# Tuning a nanobody against a DRBM domain

The target is a DRBM domain-containing protein from Agaricomycetidae, possibly just one domain of it.

Target sequence: MAVLQRKNRSDALSWNESTGGPGHAPIWTCKCKIEGEVKGVGTAAHKQDARNIAAEEALKALIDSGWS

Starting nanobody, numbered sequentially along the chain: QVQLVETGGGLVQTGGSLRLSCKASGRTFGILLMGWFRQAPGKERDFVAKIIVLFGTITYADSVKGRFTISRDNASNMVYLLMNNLKPEDTAVYYCAAIALVEGGSSPSRLKDYWGQGTQVTVSS

Predicted starting complex, target first:
């Protein structure tokens, strides 16, 4: 099966995740790293939403040549 | 973890229109973008159109701009390709594709491509 051309050499992601925010309303910040470099950052009330935002930002930076 | 099924292919005359549909099922929450590719006989698979889920950003291949429209329905996880003013050179198998964030559990998370089985579009002279 032919794989679409993409810029990155690895699909594996790593994360830097933290919580913060005022009072009783924690906010997740997730940084999506590809090969050690932060490629996207997401902030949301739920961790999975923050992860999706960060991953989508990272994806936009990396795939435009194969998907254009 | 994601399944894509295309429908709507068929035979159409030059100048005609056709609407393809793609239903995503399974772990669709992680889908970050969806799009369409096509493969004519003897050729490599070519990009047609994409839509980024969160931002709604749409990109078309130059060969289809102004004739094709991609759209997405969040509620149903459907992606559509409306193809107008079809030409014989649009004849191909059309594939729905997606890129998703896949949780790794005990392994690292990954970005992964998913592909449908394809639907034939034939444009007659």
């Amino acid at each position: 099966m032919a794989v679409l051309q993409r810029k990155n050499r690895s699909d594996a992601l790593s994360w830097n995740e933290s919580t913060g925010g005022p009072g009783h309303a924690p906010i997740w910040t997730c940084k999506c790293k590809i090969e050690g470099e932060v490629k996207g950052v997401g902030t949301a009330a739920h961790k999975q939403d923050a992860r999706n935002i960060a991953a989508e930002e990272a994806l936009k930076a990396l795939i435009d040549s194969g998907w254009s | 973890q994601v399944q894509l099924v295309e429908t709507g292919g068929g035979l159409v005359q030059t100048g005609g229109s056709l609407r393809l549909s793609c239903k995503a099922s399974g772990r669709t929450f992680g889908i970050l973008l969806m799009g369409w590719f096509r493969q004519a006989p003897g050729k490599e698979r070519d990009f047609v159109a994409k839509i980024i889920v969160l931002f709604g950003t749409i990109t078309y291949a130059d060969s289809v701009k102004g004739r094709f429209t991609i759209s997405r329905d969040n509620a149903s996880n459907m992606v559509y390709l409306l193809m107008n003013n079809l030409k014989p050179e649009d004849t191909a198998v059309y594939y729905c594709a997606a890129i998703a964030l896949v949780e790794g559990g005990s392994s690292p998370s990954r970005l992964k491509d998913y592909w449908g089985q394809g639907t034939q579009v034939t444009v007659s002279s």

Every structure and effect here comes from computer prediction, and none has been confirmed by experiment.

## The binder's CDR2 and CDR3 loops

The starting binder is the first baseline. It has no reliable pose on the target, so its CDR2 residue Ile52 has no assignable partners. What does Ile52→His do to the strength of the complex?

Prediction: Nothing notable. The pose remains uncertain, and the baseline stays.

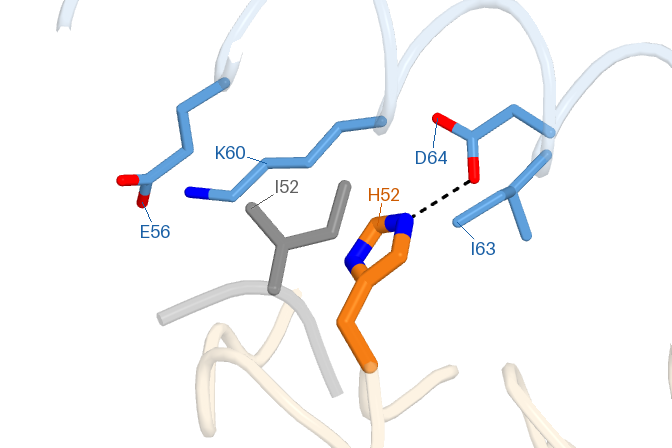
Ile52→His near target Glu56, Lys60, Ile63 and Asp64, with the old side chain gray, the new one orange and target residues blue. Only one of the repeated predictions is pictured each time, with dashes for its possible hydrogen bonds; the text follows the consensus of the predictions, so the two can differ.

Binder Leu101, in CDR3, likewise has no dependable contacts. Should you prioritize Leu101→Glu when choosing binders to make?

Prediction: No, binding falls. Glutamate puts a charge in place of a hydrophobic group, but with neither pose settled, contacts cannot explain the loss.

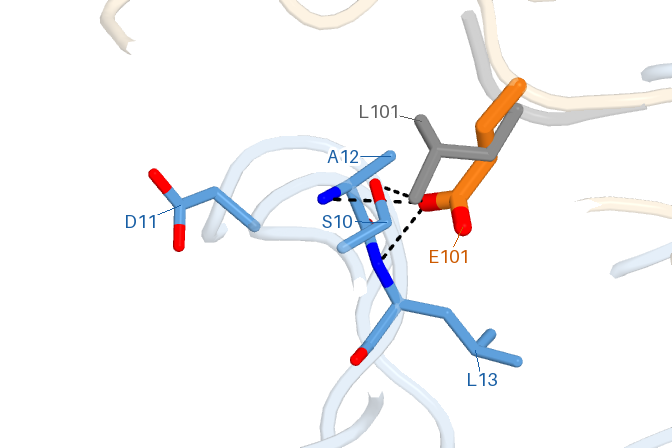
Leu101→Glu near target Ser10, Asp11, Ala12 and Leu13, with the old binder laid onto the new pose.

Binder Phe55, in CDR2, also has no defined partners. How does Phe55→Gly affect binding?

Prediction: It enhances binding, and this candidate becomes the baseline. The binder now has a defined pose, although Gly55 makes no steady contact. Removing the ring may relieve crowding, or glycine may let the loop bend more favorably.

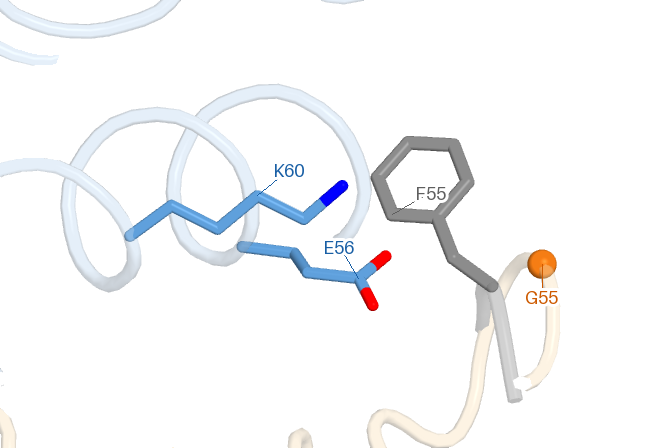
Phe55→Gly near target Glu56 and Lys60.

Binder Pro108, in CDR3, grazes target Ala12 and Leu13. True or false: Pro108→Lys and the baseline are predicted to bind about equally?

Prediction: False. The candidate binds better and becomes the baseline, keeping Gly55. Lys108 only brushes target Leu13, Ser14 and Trp15. Elsewhere, the backbones of binder Val53 and Ser106 gain hydrogen bonds to target Glu56 and Arg51 respectively, and binder Leu54 packs against target Asn52, while binder Glu103 lets go of target Gln48. The benefit may come from releasing proline's backbone constraint more than from adding a charge.

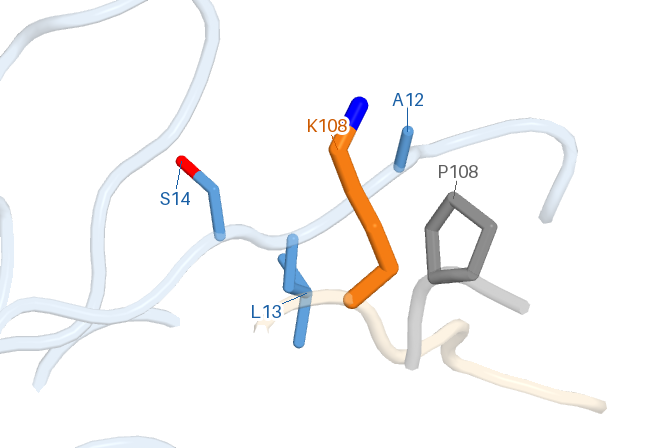
Pro108→Lys beside target Ala12, Leu13 and Ser14.

## Around target Leu59 and Trp67

Binder Ile99, in CDR3, rests against target Leu59 and Trp67. Would Ile99→Arg be preferred over the baseline?

Prediction: No, the baseline binds far better. The candidate has no reliable pose, probably because a long, charged side chain suits this hydrophobic patch poorly.

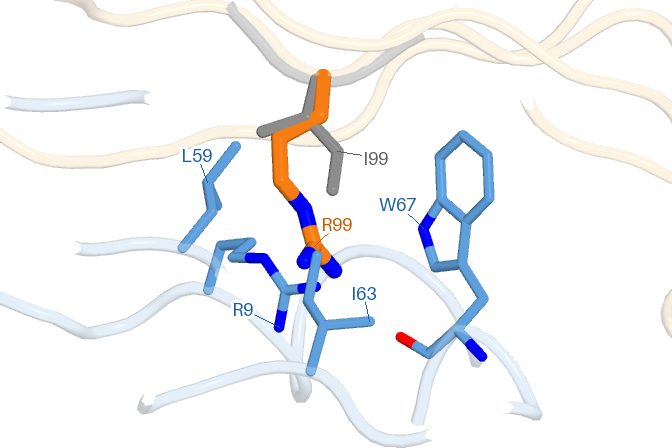
Ile99→Arg near target Arg9, Leu59, Ile63 and Trp67, with the candidate laid onto the earlier pose.

Binder Leu32, in CDR1, lies against helix residues Asn52, Ala55, Glu56 and Leu59 of the target. How does Leu32→Gln affect the thermodynamic favorability of binding?

Prediction: It drops sharply, and the pose becomes uncertain. Glutamine is similar in size, but its polar amide is likely costly to bury against target Ala55 and Leu59.

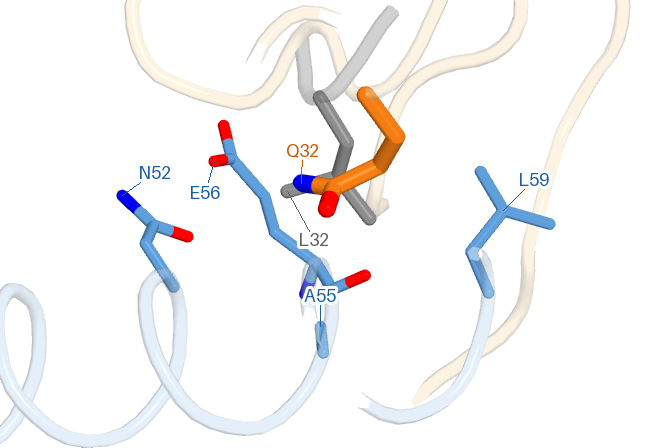
Leu32→Gln beside target Asn52, Ala55, Glu56 and Leu59.

Binder Asp113, late in CDR3, just skims target Trp67. What does Asp113→Glu do to the strength of the complex?

Prediction: It weakens it. Glu113 packs against target Ala2 and Val3 and hydrogen-bonds to the backbone of target Val3 and Leu4. Binder Lys50 gains a hydrogen bond to the target's Trp67 backbone, and binder Arg110 a salt bridge with target Asp11. These additions do not explain the loss, though holding the target's N-terminal tail in place could carry a cost.

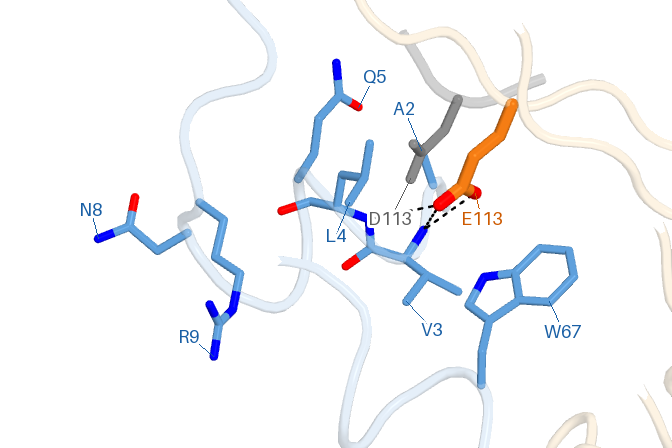
Asp113→Glu near target Ala2, Val3, Leu4 and Trp67.

Binder Gly35, at the end of CDR1, has no steady partner. Is Gly35→Leu worth prioritizing?

Prediction: No, binding falls. Leu35 touches target Val3, while binder Ile99 gains target Leu4 and binder Leu111 gains target Trp67. However, binder Phe37 loses Trp67 and binder Leu32 loses target Glu56. The added bulk seems to disturb neighboring packing.

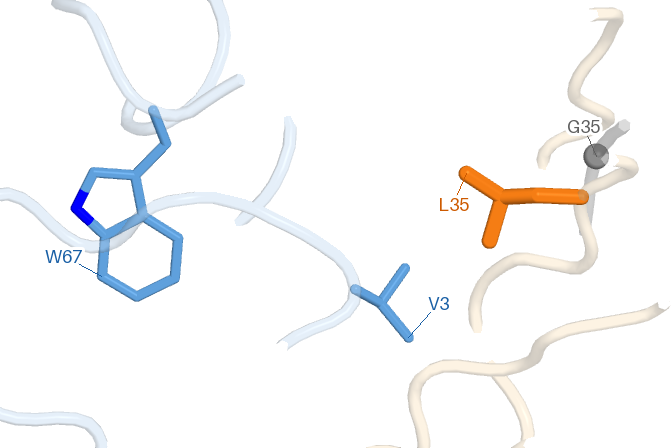
Gly35→Leu near target Val3 and Trp67.

## The target's helix and strand edge

Binder Ile52 packs against target Glu56 in the current baseline. What effect does Ile52→Asn have on binding?

Prediction: It impairs binding. The asparagine still touches Glu56, but the pose shifts. Binder Lys50 gains a hydrogen bond to the target's Trp67 backbone, while binder Ser106 and Ser107 lose theirs to target Arg51 and Trp15. A small polar side chain may seat CDR2 less firmly on the helix.

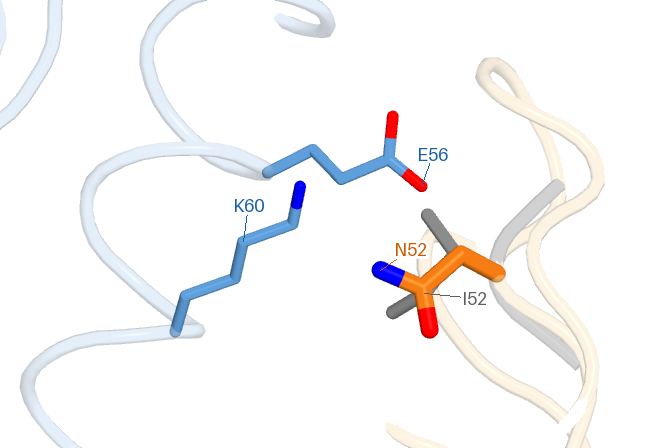
Ile52→Asn near target Glu56 and Lys60.

Binder Ser107, in CDR3, pairs backbone to backbone with target Trp15. True or false: Ser107→Arg leaves predicted binding about the same?

Prediction: False, the candidate binds worse. The backbone hydrogen bond survives, so the contacts leave the loss unexplained. Repulsion from nearby target Arg51 is one possibility.

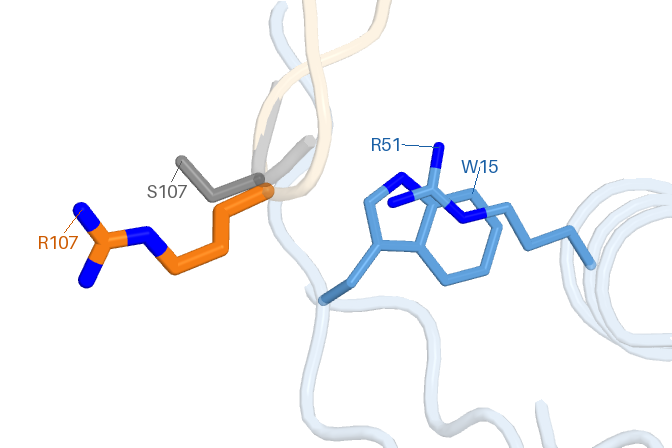
Ser107→Arg near target Trp15 and Arg51.

Binder Ile99 still sits against target Leu59 and Trp67. Would Ile99→Val be preferred over the baseline?

Prediction: No, neither binds better, and isoleucine stays. Valine packs against target Val3 instead. Given the arginine result, hydrophobic character appears to matter more here than the exact partners.

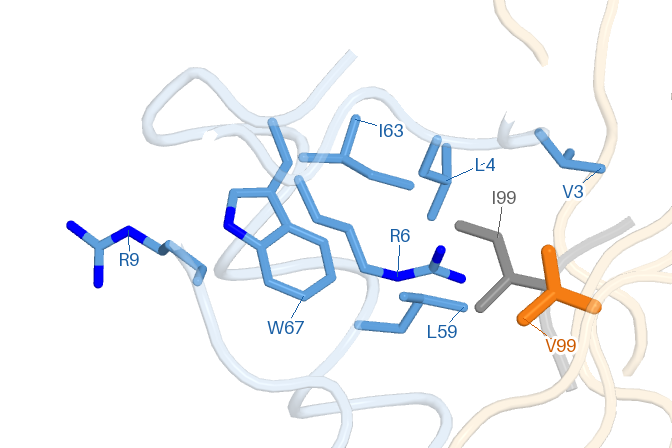
Ile99→Val near target Val3, Leu4, Leu59 and Trp67.

Binder Ser109, in CDR3, pairs its backbone with that of target Leu13, and both packs against and hydrogen-bonds to target Trp15. What happens to the favorability of binding with Ser109→Ile?

Prediction: It falls steeply, and no dependable pose remains. Isoleucine lacks the hydroxyl and adds branched bulk, which probably disrupts the close fit along the strand.

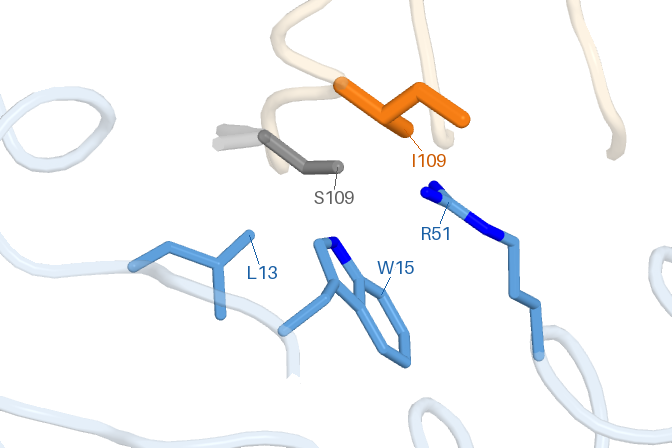
Ser109→Ile beside target Leu13, Trp15 and Arg51.

Binder Asp113 makes only its glancing contact with target Trp67. What does Asp113→Asn do to the strength of the complex?

Prediction: It weakens it greatly. Asn113 still skims Trp67, but the pose shifts. Binder Lys50 gains a hydrogen bond to the Trp67 backbone, while binder Leu32 loses target Asn52 and Glu56, and binder Val53 loses its backbone bond to Glu56. Since glutamate also fell short, both the charge and the short reach of aspartate may matter, perhaps for shaping CDR3.

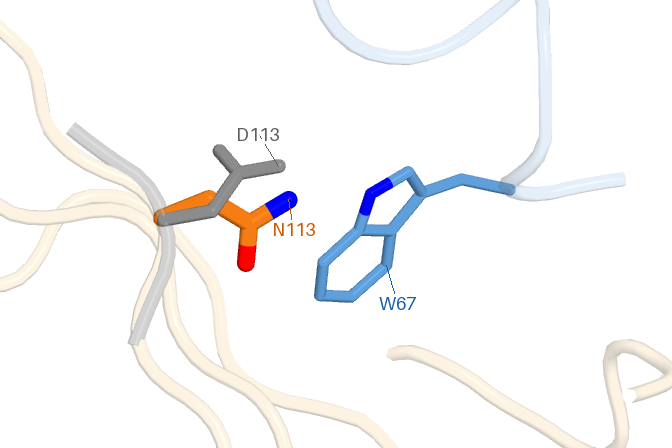
Asp113→Asn near target Trp67, with the old binder laid onto the new pose.

Binder Ser106, in CDR3, hydrogen-bonds through its backbone to target Arg51. Should Ser106→Leu be a priority?

Prediction: No, binding falls. Leu106 finds no steady partner. Binder Val53 and Ser107 lose their backbone bonds to target Glu56 and Trp15, although binder Lys50 gains a hydrogen bond to the target's Trp67 backbone. A small polar residue may better support this stretch of loop.

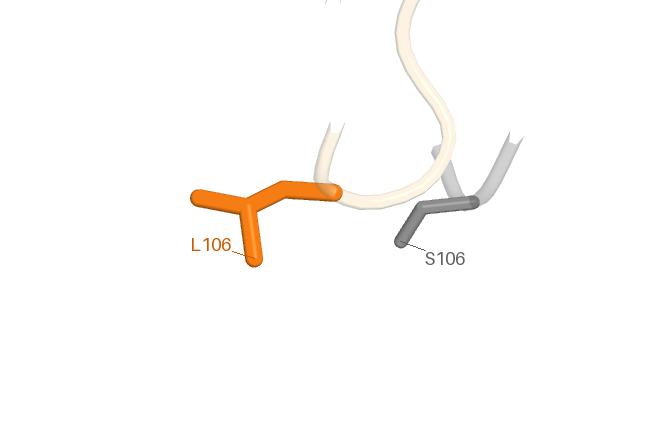
Ser106→Leu, with the old binder laid onto the new pose and no target residue close enough to draw.

Return to binder Asp113 and its light touch on target Trp67. How does Asp113→Tyr affect binding?

Prediction: It impairs binding severely. Tyr113 packs against target Leu4 and hydrogen-bonds to target Asp11, which binder Leu111 now packs against too. Meanwhile target Glu56 loses its packing with binder Leu32 and a hydrogen bond from the binder's Gly55 backbone. All three replacements suggest that aspartate has a structural role its sparse contacts do not reveal.

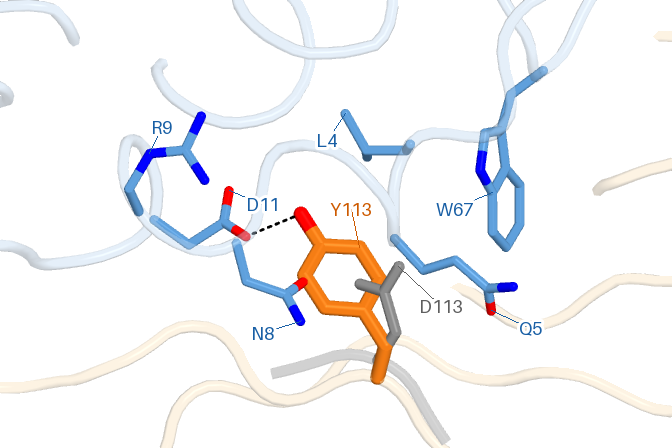
Asp113→Tyr near target Leu4, Asp11 and Trp67.

## CDR1 and CDR2 along the helix

Binder Ile52 packs against target Glu56 alone. True or false: Ile52→Phe and the baseline are predicted to bind about equally?

Prediction: False. The candidate binds better and becomes the baseline, keeping Gly55 and Lys108. Phe52 spans target Glu56, Leu59 and Lys60, although Glu56 loses its contacts with binder Leu32 and Val53. A broad nonpolar ring plausibly covers the leucine and the hydrocarbon stems of the charged residues better than isoleucine or asparagine can. Histidine is more polar, and was tried only before the binder had a settled pose.

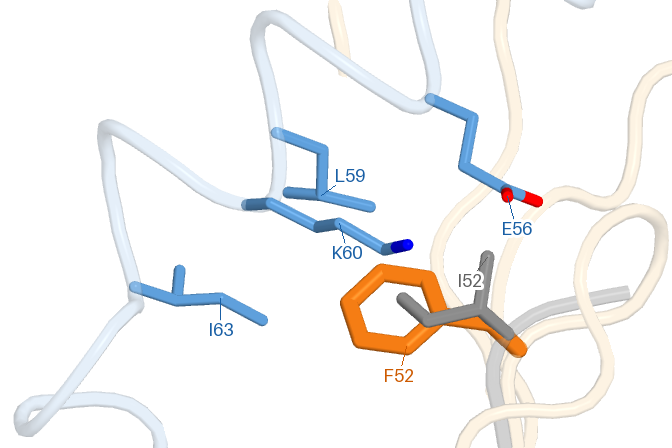
Ile52→Phe beside target Glu56, Leu59, Lys60 and Ile63.

Binder Phe29, in CDR1, packs against target Gln48 and makes a backbone hydrogen bond to target Asn52. Would Phe29→Tyr be preferred over the baseline?

Prediction: No, neither binds better, so phenylalanine stays. Tyrosine keeps the Gln48 packing and hydrogen-bonds to the side chain and backbone of target Asp49. Those bonds may merely replace ones made with water.

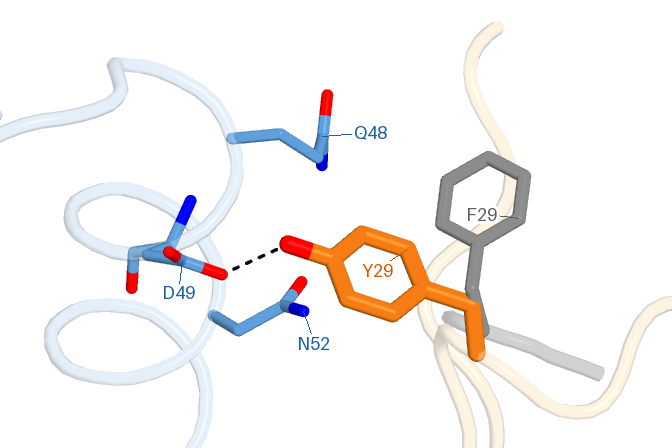
Phe29→Tyr near target Gln48, Asp49 and Asn52.

Binder Leu32 now rests on target Asn52, Ala55 and Leu59. How does Leu32→Tyr affect the favorability of binding?

Prediction: It goes down sharply. Tyr32 hydrogen-bonds to target Asn52 and packs against it and Ala55, but misses Leu59. Binder Phe29 loses both its contacts, and binder Leu101 moves from target Trp15 to Leu13. Together with the glutamine result, this suggests a site that needs a compact nonpolar side chain.

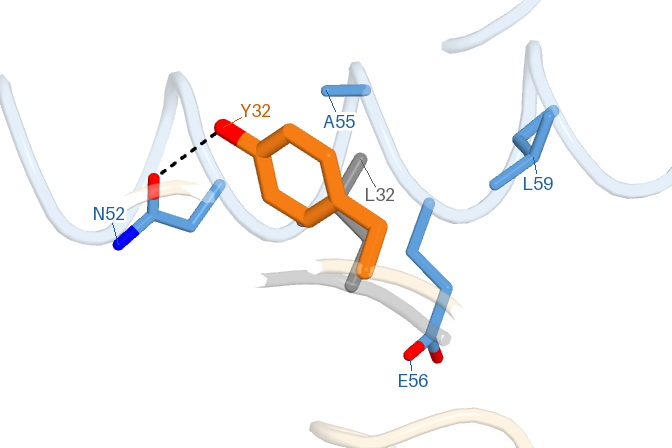
Leu32→Tyr beside target Asn52, Ala55, Glu56 and Leu59.

## What this target wants from a binder

The best design carries Ile52→Phe/Phe55→Gly/Pro108→Lys. It has a confidently modelled interface and is predicted to bind far better than the start.

Final sequence: QVQLVETGGGLVQTGGSLRLSCKASGRTFGILLMGWFRQAPGKERDFVAKIFVLGGTITYADSVKGRFTISRDNASNMVYLLMNNLKPEDTAVYYCAAIALVEGGSSKSRLKDYWGQGTQVTVSS

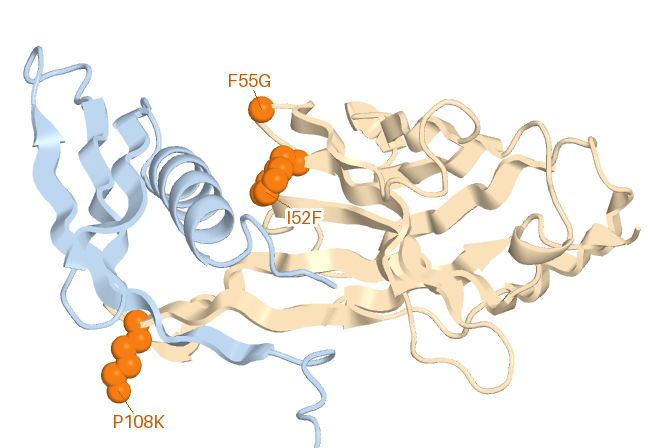
The whole final complex, with the target pale blue, the binder pale orange and side chains that differ from the start as orange spheres.

The predictions favor hydrophobic cover over the target's helix and Trp67. Binder position 32 wants leucine against target Asn52, Ala55 and Leu59, and position 52 favors phenylalanine across target Glu56, Leu59 and Lys60. Position 99 accepts isoleucine or valine, and position 29 phenylalanine or tyrosine. Binder Leu33, Phe37, Lys50 and Ala97 also pack against target Trp67, while binder Leu54 lies on the helix and binder Leu101 bridges target Trp15, Arg51 and Ala55.

Backbone hydrogen bonds secure the edges. Binder Ser109 and Leu111 pair with target Leu13 and Asp11, and binder Leu54 and Gly55 bond to target Glu56. Target Arg51 engages the binder's Ser106 backbone and forms a salt bridge with binder Glu103. The predictions favor glycine at binder positions 35 and 55, serine at 106, 107 and 109, lysine over proline at 108, and aspartate at 113.

They disfavor charged or amide side chains at the hydrophobic binder positions 32, 52, 99 and 101, and extra bulk at 32, 35 or the three CDR3 serines. New contacts alone are a poor guide, since none of the candidates that reached for the target's N-terminal tail improved predicted binding.